Fitting a minibinder to an archaeal YhbY family protein

How does a small helical protein hold on to a surface that mixes lysines, exposed backbone and only a little hydrophobic area? Polar groups give up water when an interface forms, so they need partners in return, while nonpolar side chains need a close fit. That is the problem posed by our target, a YhbY family RNA-binding protein from Archaea. All the structures and binding outcomes we will discuss come from a prediction model, and none has been measured.

Here is the target: MPKKPAPAPLSHHQLEPALRIGKAGITEETIKKLTHILKKNKTVKVKFLASAIQDNKKQLAEQLADSTNTKIVHRVGFVVVLARKS

And here is the starting binder, 69 residues long: SSLDGVSKADIIRAAEKLYNSIKNGDERAQDEYAAFAAEYGYDAADAILDEVANMSPAEFERFLRRVAQ

Predicted starting complex, target first:
């Protein structure tokens, strides 16, 4: 008997992130890009690559939210969704 | 628990793969996460990932021993 079908991937794993954060971490360019996207969108999907989170997965997402004056509204795996506070 | 119904062996194997891949900045970590999530669901996969991602080697060794008990 085959096992039950695997659950469908969460939508955040199926959709392309607006930005990927890798070895360089959170840069001025990253903040500028996210700020620009957030002028037009309430939320933004960000993927953190393994090379970005080696030492501080939780802290990195919080640092990004603080730097862009956003809040984390969803987190699954390597993906975080940020929303404008206003 | 999010890991109910997952064998100890599968937890240990997934935890070792994720921990080592993240420690090495190896982007296969995402494939390893996705494969486990496809089999056991995202809650189970996140339980492992969030537990081990930033552990020290000593903390990780203690985690593996705790699971094996």
């Amino acid at each position: 008997m085959p096992k039950k079908p695997a659950p469908a991937p969460l939508s955040h794993h199926q959709l392309e992130p607006a930005l990927r954060i890798g070895k360089a971490g959170i840069t001025e360019e990253t903040i500028k890009k996210l700020t620009h996207i957030l002028k037009k969108n309430k939320t933004v999907k960000v993927k953190f690559l393994a090379s970005a989170i080696q030492d501080n997965k939780k802290q990195l997402a919080e640092q990004l939210a603080d730097s862009t004056n956003t809040k984390i509204v969803h987190r699954v795996g390597f993906v975080v969704v940020l929303a404008r506070k206003s | 628990s999010s890991l109910d119904g997952v064998s100890k062996a599968d937890i240990i194997r997934a935890a070792e793969k994720l921990y080592n891949s993240i420690k090495n900045g190896d982007e296969r970590a995402q494939d390893e996460y996705a494969a486990f999530a496809a089999e056991y669901g995202y809650d189970a996969a996140d339980a492992i990932l969030d537990e081990v991602a930033n552990m020290s080697p000593a903390e990780f060794e203690r985690f593996l021993r705790r699971v094996a008990q």

At the outset, the binder's Ile22, Ala29, Gln30, Tyr33 and Leu49 gather around the target's Phe78. Binder Glu27 hydrogen bonds to target Ala50 and Ser51, and binder Asp50 forms a salt bridge with target Lys57. Each variant makes one change to the binder and is compared with the best design so far.

We begin with alanine 38 to leucine, in the second helix, which is expected to hurt. Neither side chain makes a lasting contact with the target, so the interface offers no explanation. We keep alanine.

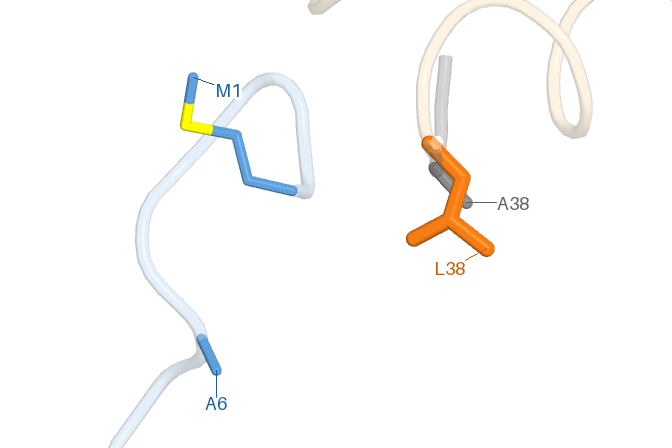
Alanine 38 to leucine near target Met1 and Ala6, with the old side chain in gray, the new one in orange and target residues in blue. Throughout, dashed lines are the polar contacts of just the one model drawn; the description keeps to bonds found in a majority of the models.

Leucine 49 to valine, in the third helix, is predicted to be helpful. Leucine lies against the target's Lys57, Gly77 and Phe78, while the shorter valine keeps Gly77 and Phe78. Around it, binder Asp46 gains contact with Gly77, and binder Asp50 meets target Val76 and hydrogen bonds to the Gly77 backbone. Binder Tyr33 gives up its hold on Gly77, and binder Tyr42 leaves Val76. Perhaps the smaller side chain lets this helix settle more snugly. Valine is carried forward.

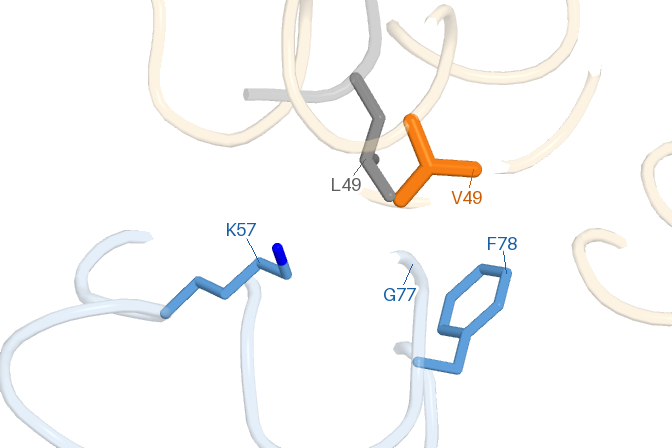
Leucine 49 to valine, with target Lys57, Gly77 and Phe78.

With tyrosine 42 to tryptophan, also in the third helix, the design is much less likely to bind, by the model. Tyrosine rests against target His13, and tryptophan reaches Pro9 as well. Hydrogen bonds appear from binder Asp46 to His13 and from binder Lys23 to target Gln54, but binder Asn54 loses its bonds to the backbone of target Ile53 and Gln54, and its contact with Asn56. The larger ring may shift the whole binder, at a cost to the far end of the interface. Tyrosine stays.

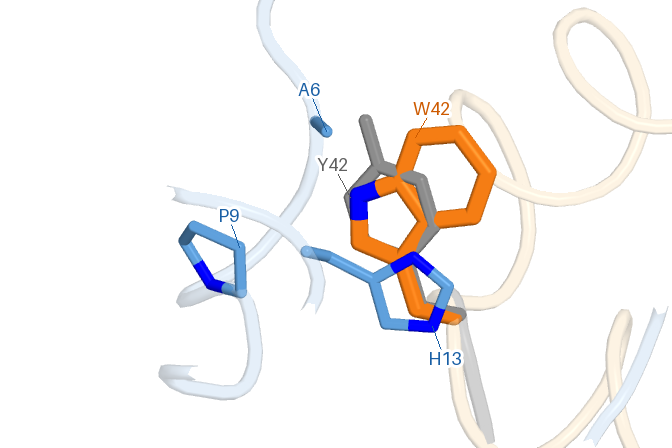
Tyrosine 42 to tryptophan, with the old binder laid onto the new pose, beside target Ala6, Pro9 and His13.

Alanine 29 to arginine, in the second helix, is strongly disfavored by the calculation. Alanine only grazes the target's Ala50 and Phe78, and with arginine the model cannot place the binder reliably. A light contact need not mean spare room, and a long, charged side chain probably cannot fit here. We leave it behind.

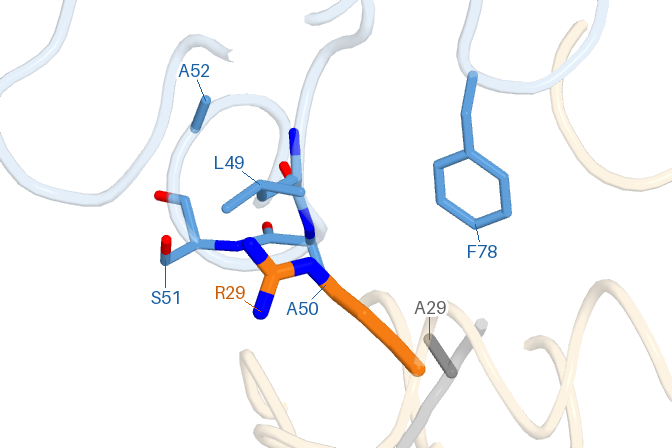
Alanine 29 to arginine, laid onto the earlier design's pose, with target Leu49, Ala50, Ser51, Ala52 and Phe78.

Serine 21 to arginine, in the first helix, is expected to help. Both residues have only a glancing contact with target Ala50, so the contacts do not explain the gain. Arginine generally suits a helix better than serine does, which might steady the binder itself. It joins valine 49 in the best design so far.

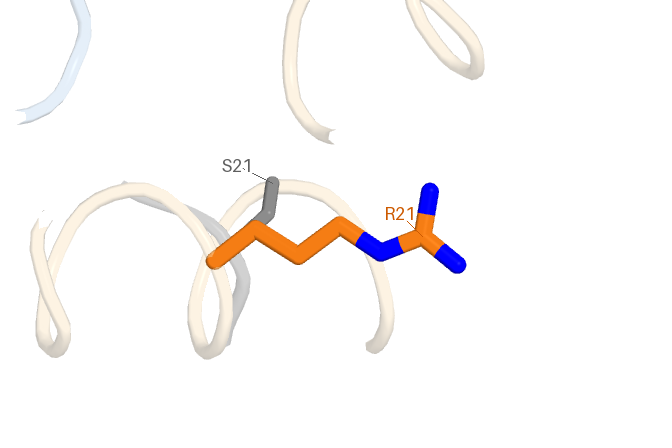
Serine 21 to arginine, with no target residue close enough to be drawn.

Tyrosine 33 to phenylalanine, in the second helix, is predicted to be very harmful. At this stage the tyrosine lies against target Phe78 and hydrogen bonds to target His13. Phenylalanine keeps the ring and lacks only the hydroxyl, yet the model finds no convincing complex. That suggests the polar tip matters, and we retain it.

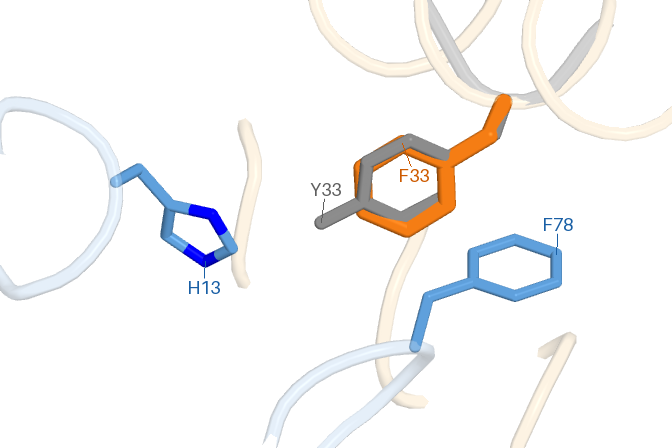
Tyrosine 33 to phenylalanine, laid onto the earlier design's pose, with target His13 and Phe78.

Asparagine 24 to serine, at the end of the first helix, makes the design less likely to bind, by the model. Either side chain just brushes target Gln54, which leaves the loss unexplained. Asparagine remains.

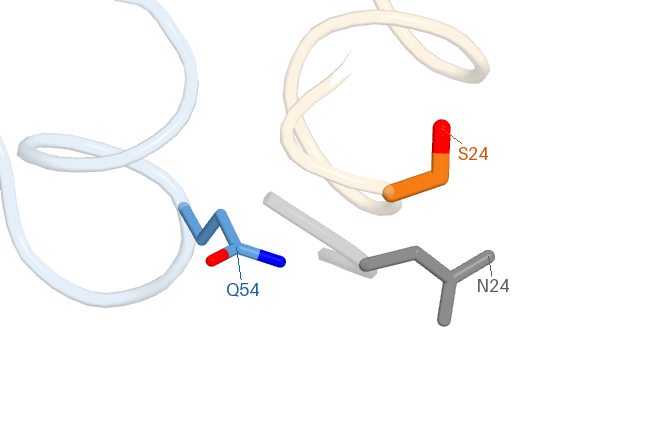
Asparagine 24 to serine, with target Gln54.

Tyrosine 33 to arginine is expected to hurt a great deal. The tyrosine's contacts with target His13 and Phe78 give way to an uncertain placement of the binder. Arginine can donate hydrogen bonds, but it is flexible, charged and without an aromatic ring. Taken with phenylalanine, this suggests that the position needs ring and hydroxyl together, so tyrosine stays.

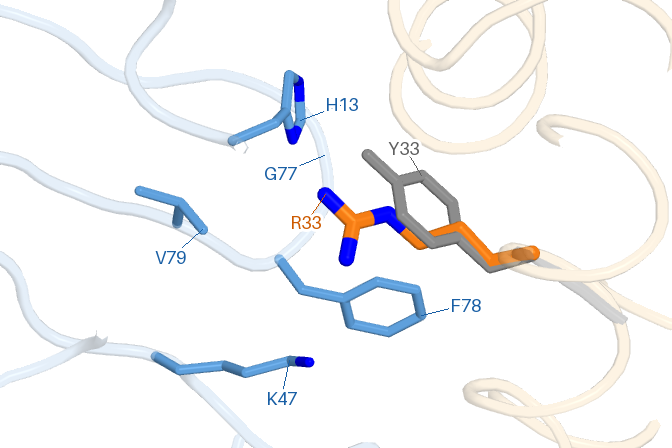
Tyrosine 33 to arginine, laid onto the earlier design's pose, with target His13, Lys47, Gly77, Phe78 and Val79.

For aspartate 46 to glutamate, in the third helix, the calculation is strongly unfavorable. Aspartate hydrogen bonds to target His13 while nestling against Val76 and Gly77. Glutamate has the same charge and is just one methylene longer, but the binder no longer docks with any certainty. Reach seems to matter here, and we keep aspartate.

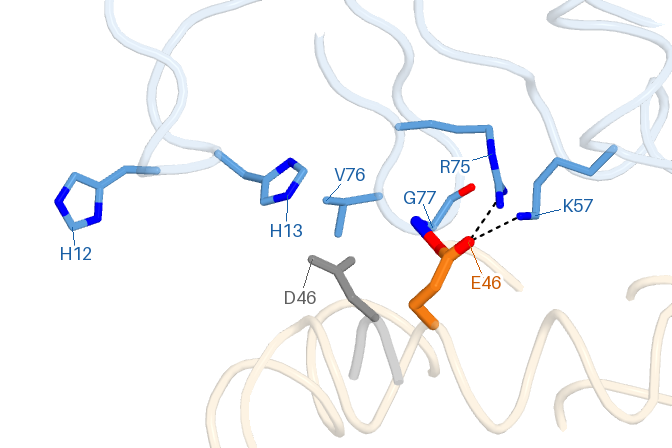
Aspartate 46 to glutamate, with target His12, His13, Lys57, Arg75, Val76 and Gly77.

Asparagine 54 to aspartate, in the loop after the third helix, is favored by the calculation. Asparagine hydrogen bonds to the backbone of the target's Ile53, Gln54, Asp55 and Lys57. Aspartate bonds to the backbone of Lys57 and Lys58 and lies against Asn56 and Lys57, while binder Ala53 gains contact with Lys57. Those lysines sit at the start of a target helix, where free backbone NH groups and the helix dipole typically welcome a carboxylate. That may be why the trade pays off. Aspartate goes into the best design so far.

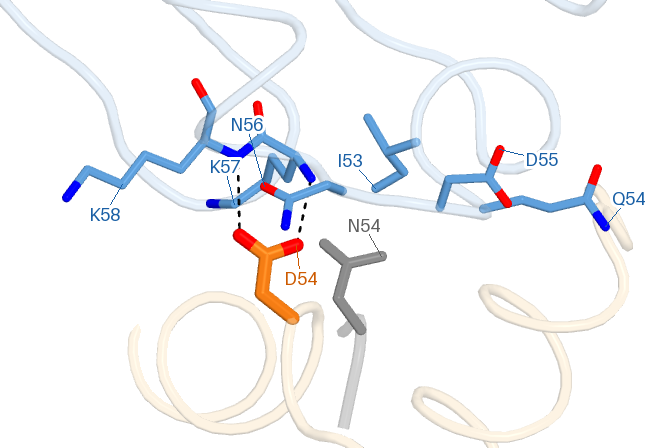
Asparagine 54 to aspartate, with target Ile53, Gln54, Asp55, Asn56, Lys57 and Lys58.

Aspartate 26 to asparagine, in the loop between the first two helices, is predicted to be severely harmful. Aspartate makes only a faint contact with target Ala50, yet without it the model is unsure where the binder sits. The contacts do not account for this. Possibly the carboxylate shapes the turn that presents binder Glu27. We leave it in place.

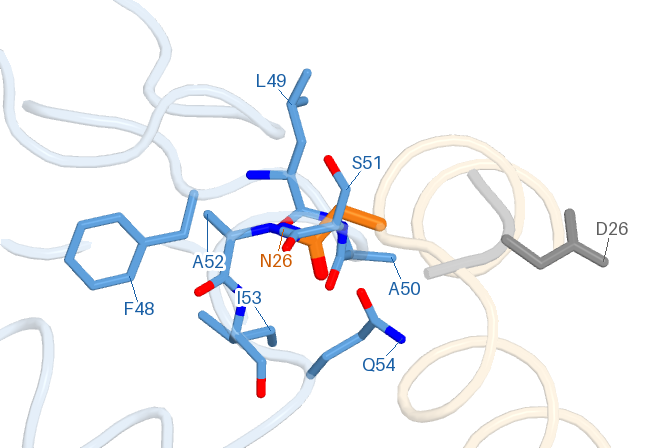
Aspartate 26 to asparagine, laid onto the earlier design's pose, with the target stretch from Phe48 to Gln54.

Aspartate 46 to glycine leaves the design far less likely to bind, by the model. Glycine has no side chain to bond with target His13 or fill the space by Val76 and Gly77, and it tends to loosen a helix. No dependable complex emerges, and the change is dropped.

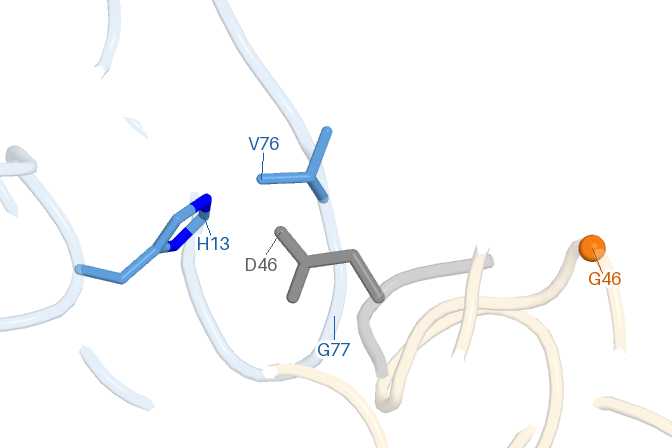
Aspartate 46 to glycine, laid onto the earlier design's pose, with target His13, Val76 and Gly77.

Aspartate 46 to methionine is also expected to hurt badly. Methionine could in principle cover target Val76, but it is longer and is a poor substitute for the hydrogen bond to His13. The binder's position becomes uncertain, so aspartate stays.

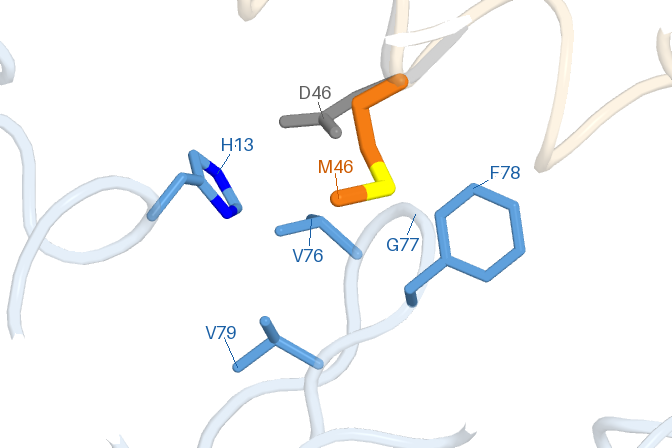
Aspartate 46 to methionine, laid onto the earlier design's pose, with target His13, Val76, Gly77, Phe78 and Val79.

The calculation strongly disfavors aspartate 46 to glutamine, and again cannot settle on a complex. Glutamine can hydrogen bond, but it has glutamate's length without the charge. Together, the replacements suggest that the space between target His13, Val76 and Gly77 calls for a short hydrogen bond acceptor. We keep aspartate.

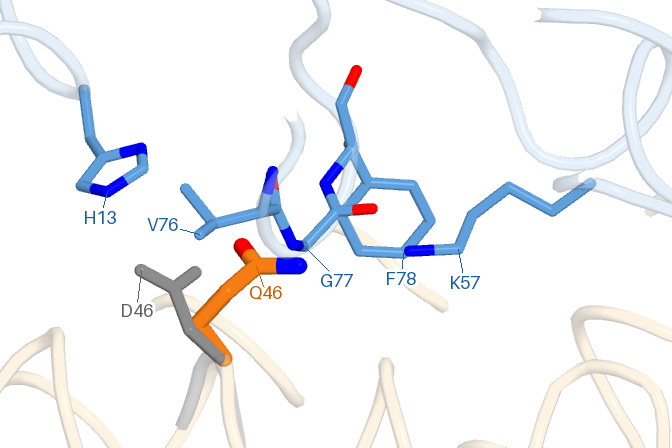
Aspartate 46 to glutamine, laid onto the earlier design's pose, with target His13, Lys57, Val76, Gly77 and Phe78.

Isoleucine 22 to aspartate, in the first helix, is predicted to do great harm. Isoleucine fits against the target's Ile53 and Phe78, and with aspartate the model loses confidence in the docking. Burying a charge against those nonpolar side chains is probably too costly. Isoleucine remains.

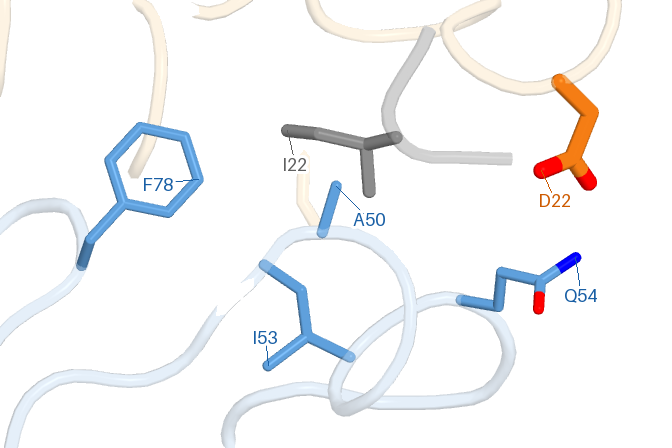
Isoleucine 22 to aspartate, laid onto the earlier design's pose, with target Ala50, Ile53, Gln54 and Phe78.

Alanine 29 to phenylalanine is expected to hurt considerably. A ring might seem a natural partner for target Phe78, which alanine skims along with Ala50, but no reliable complex results. Since both charged and nonpolar bulk are disfavored here, size is the likely problem. Alanine stays.

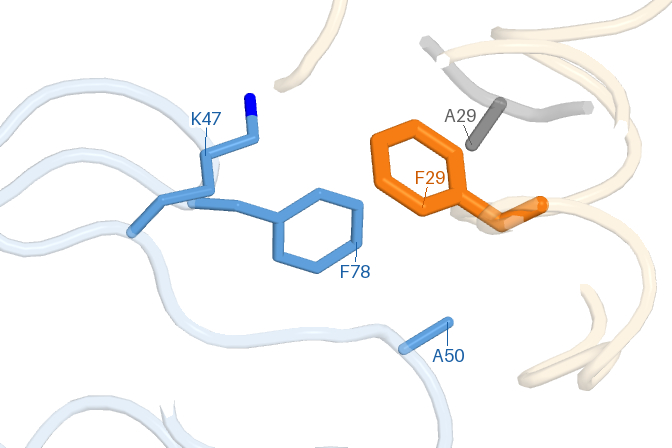
Alanine 29 to phenylalanine, with target Lys47, Ala50 and Phe78.

Tyrosine 42 to alanine is predicted to be harmless, though no improvement. Tyrosine now leans on target His13 and Gln14, whereas alanine has no steady partner. Recalling tryptophan, we can infer that this ring contributes little, while a larger one can disturb the fit. With nothing gained, tyrosine is retained.

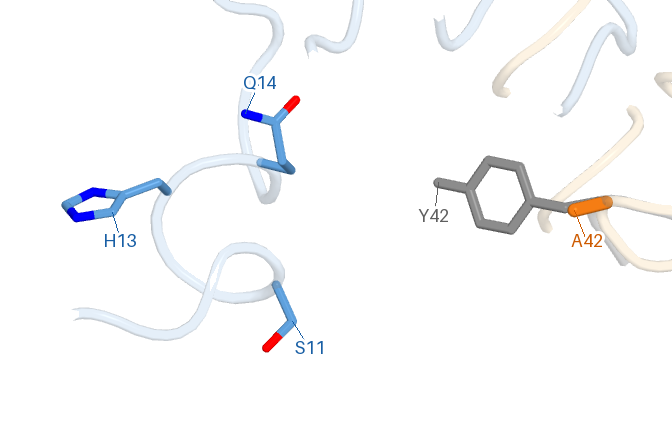
Tyrosine 42 to alanine, with target Ser11, His13 and Gln14.

With aspartate 54 to isoleucine, the design is much less likely to bind, by the model. The hydrogen bonds to the backbone of target Lys57 and Lys58 vanish, and isoleucine only grazes those residues. Asparagine and aspartate can both satisfy exposed backbone, which a hydrocarbon side chain cannot, and that probably explains the loss. We keep aspartate.

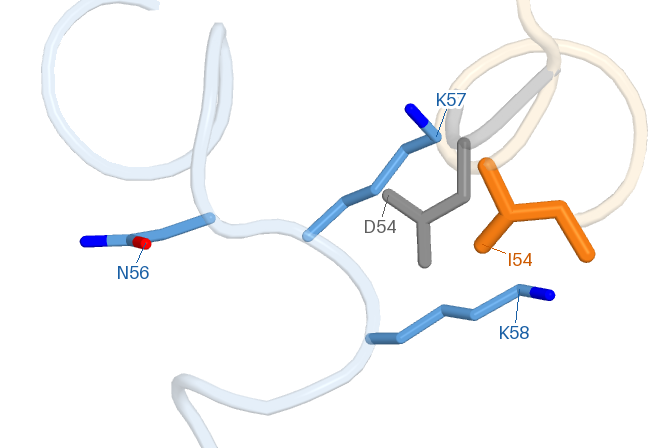
Aspartate 54 to isoleucine, with target Asn56, Lys57 and Lys58.

The best design overall thus combines leucine 49 to valine, serine 21 to arginine and asparagine 54 to aspartate. By the model, it is far more likely to bind than the starting design, and its interface is predicted with confidence.

Its sequence is: SSLDGVSKADIIRAAEKLYNRIKNGDERAQDEYAAFAAEYGYDAADAIVDEVADMSPAEFERFLRRVAQ

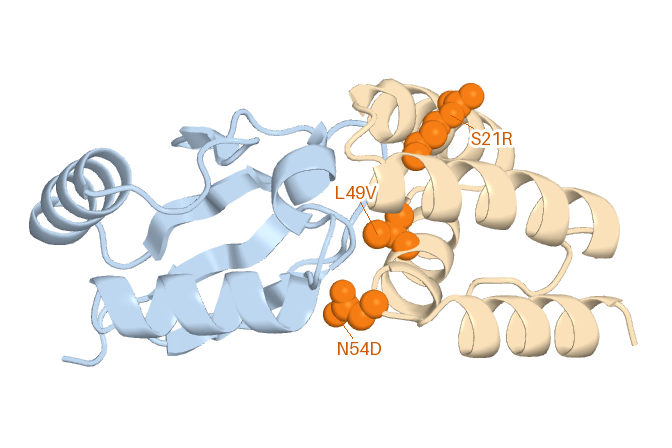
The whole final complex, with the target in pale blue, the binder in pale orange and the side chains that differ from the start as orange spheres.

So what does this target want? Around its Phe78, the predictions favor a close, largely nonpolar fit from the binder: isoleucine at 22, valine over leucine at 49, a small residue at 29 and tyrosine at 33. That tyrosine's hydroxyl appears to matter, although its bond to target His13 is absent from the final model.

At the polar parts of the site, the predictions favor short carboxylates: binder Asp46 against target His13, Val76 and Gly77, and binder Asp54 against the backbone of target Lys57 and Lys58. Binder Glu27, Gln30 and Asp50 also hold on to target Ser51, Lys47 and Lys57 respectively, though no variant tests them. For reasons the contacts leave open, the binder's Arg21, Asn24, Asp26 and Ala38 are preferred to the alternatives tried.

The predictions warn against bulk at binder position 29, tryptophan at 42, a buried charge at 22, a longer or missing side chain at 46 and a hydrocarbon at 54. What they favor throughout is side chains sized to the space, with polar groups placed where the target can meet them.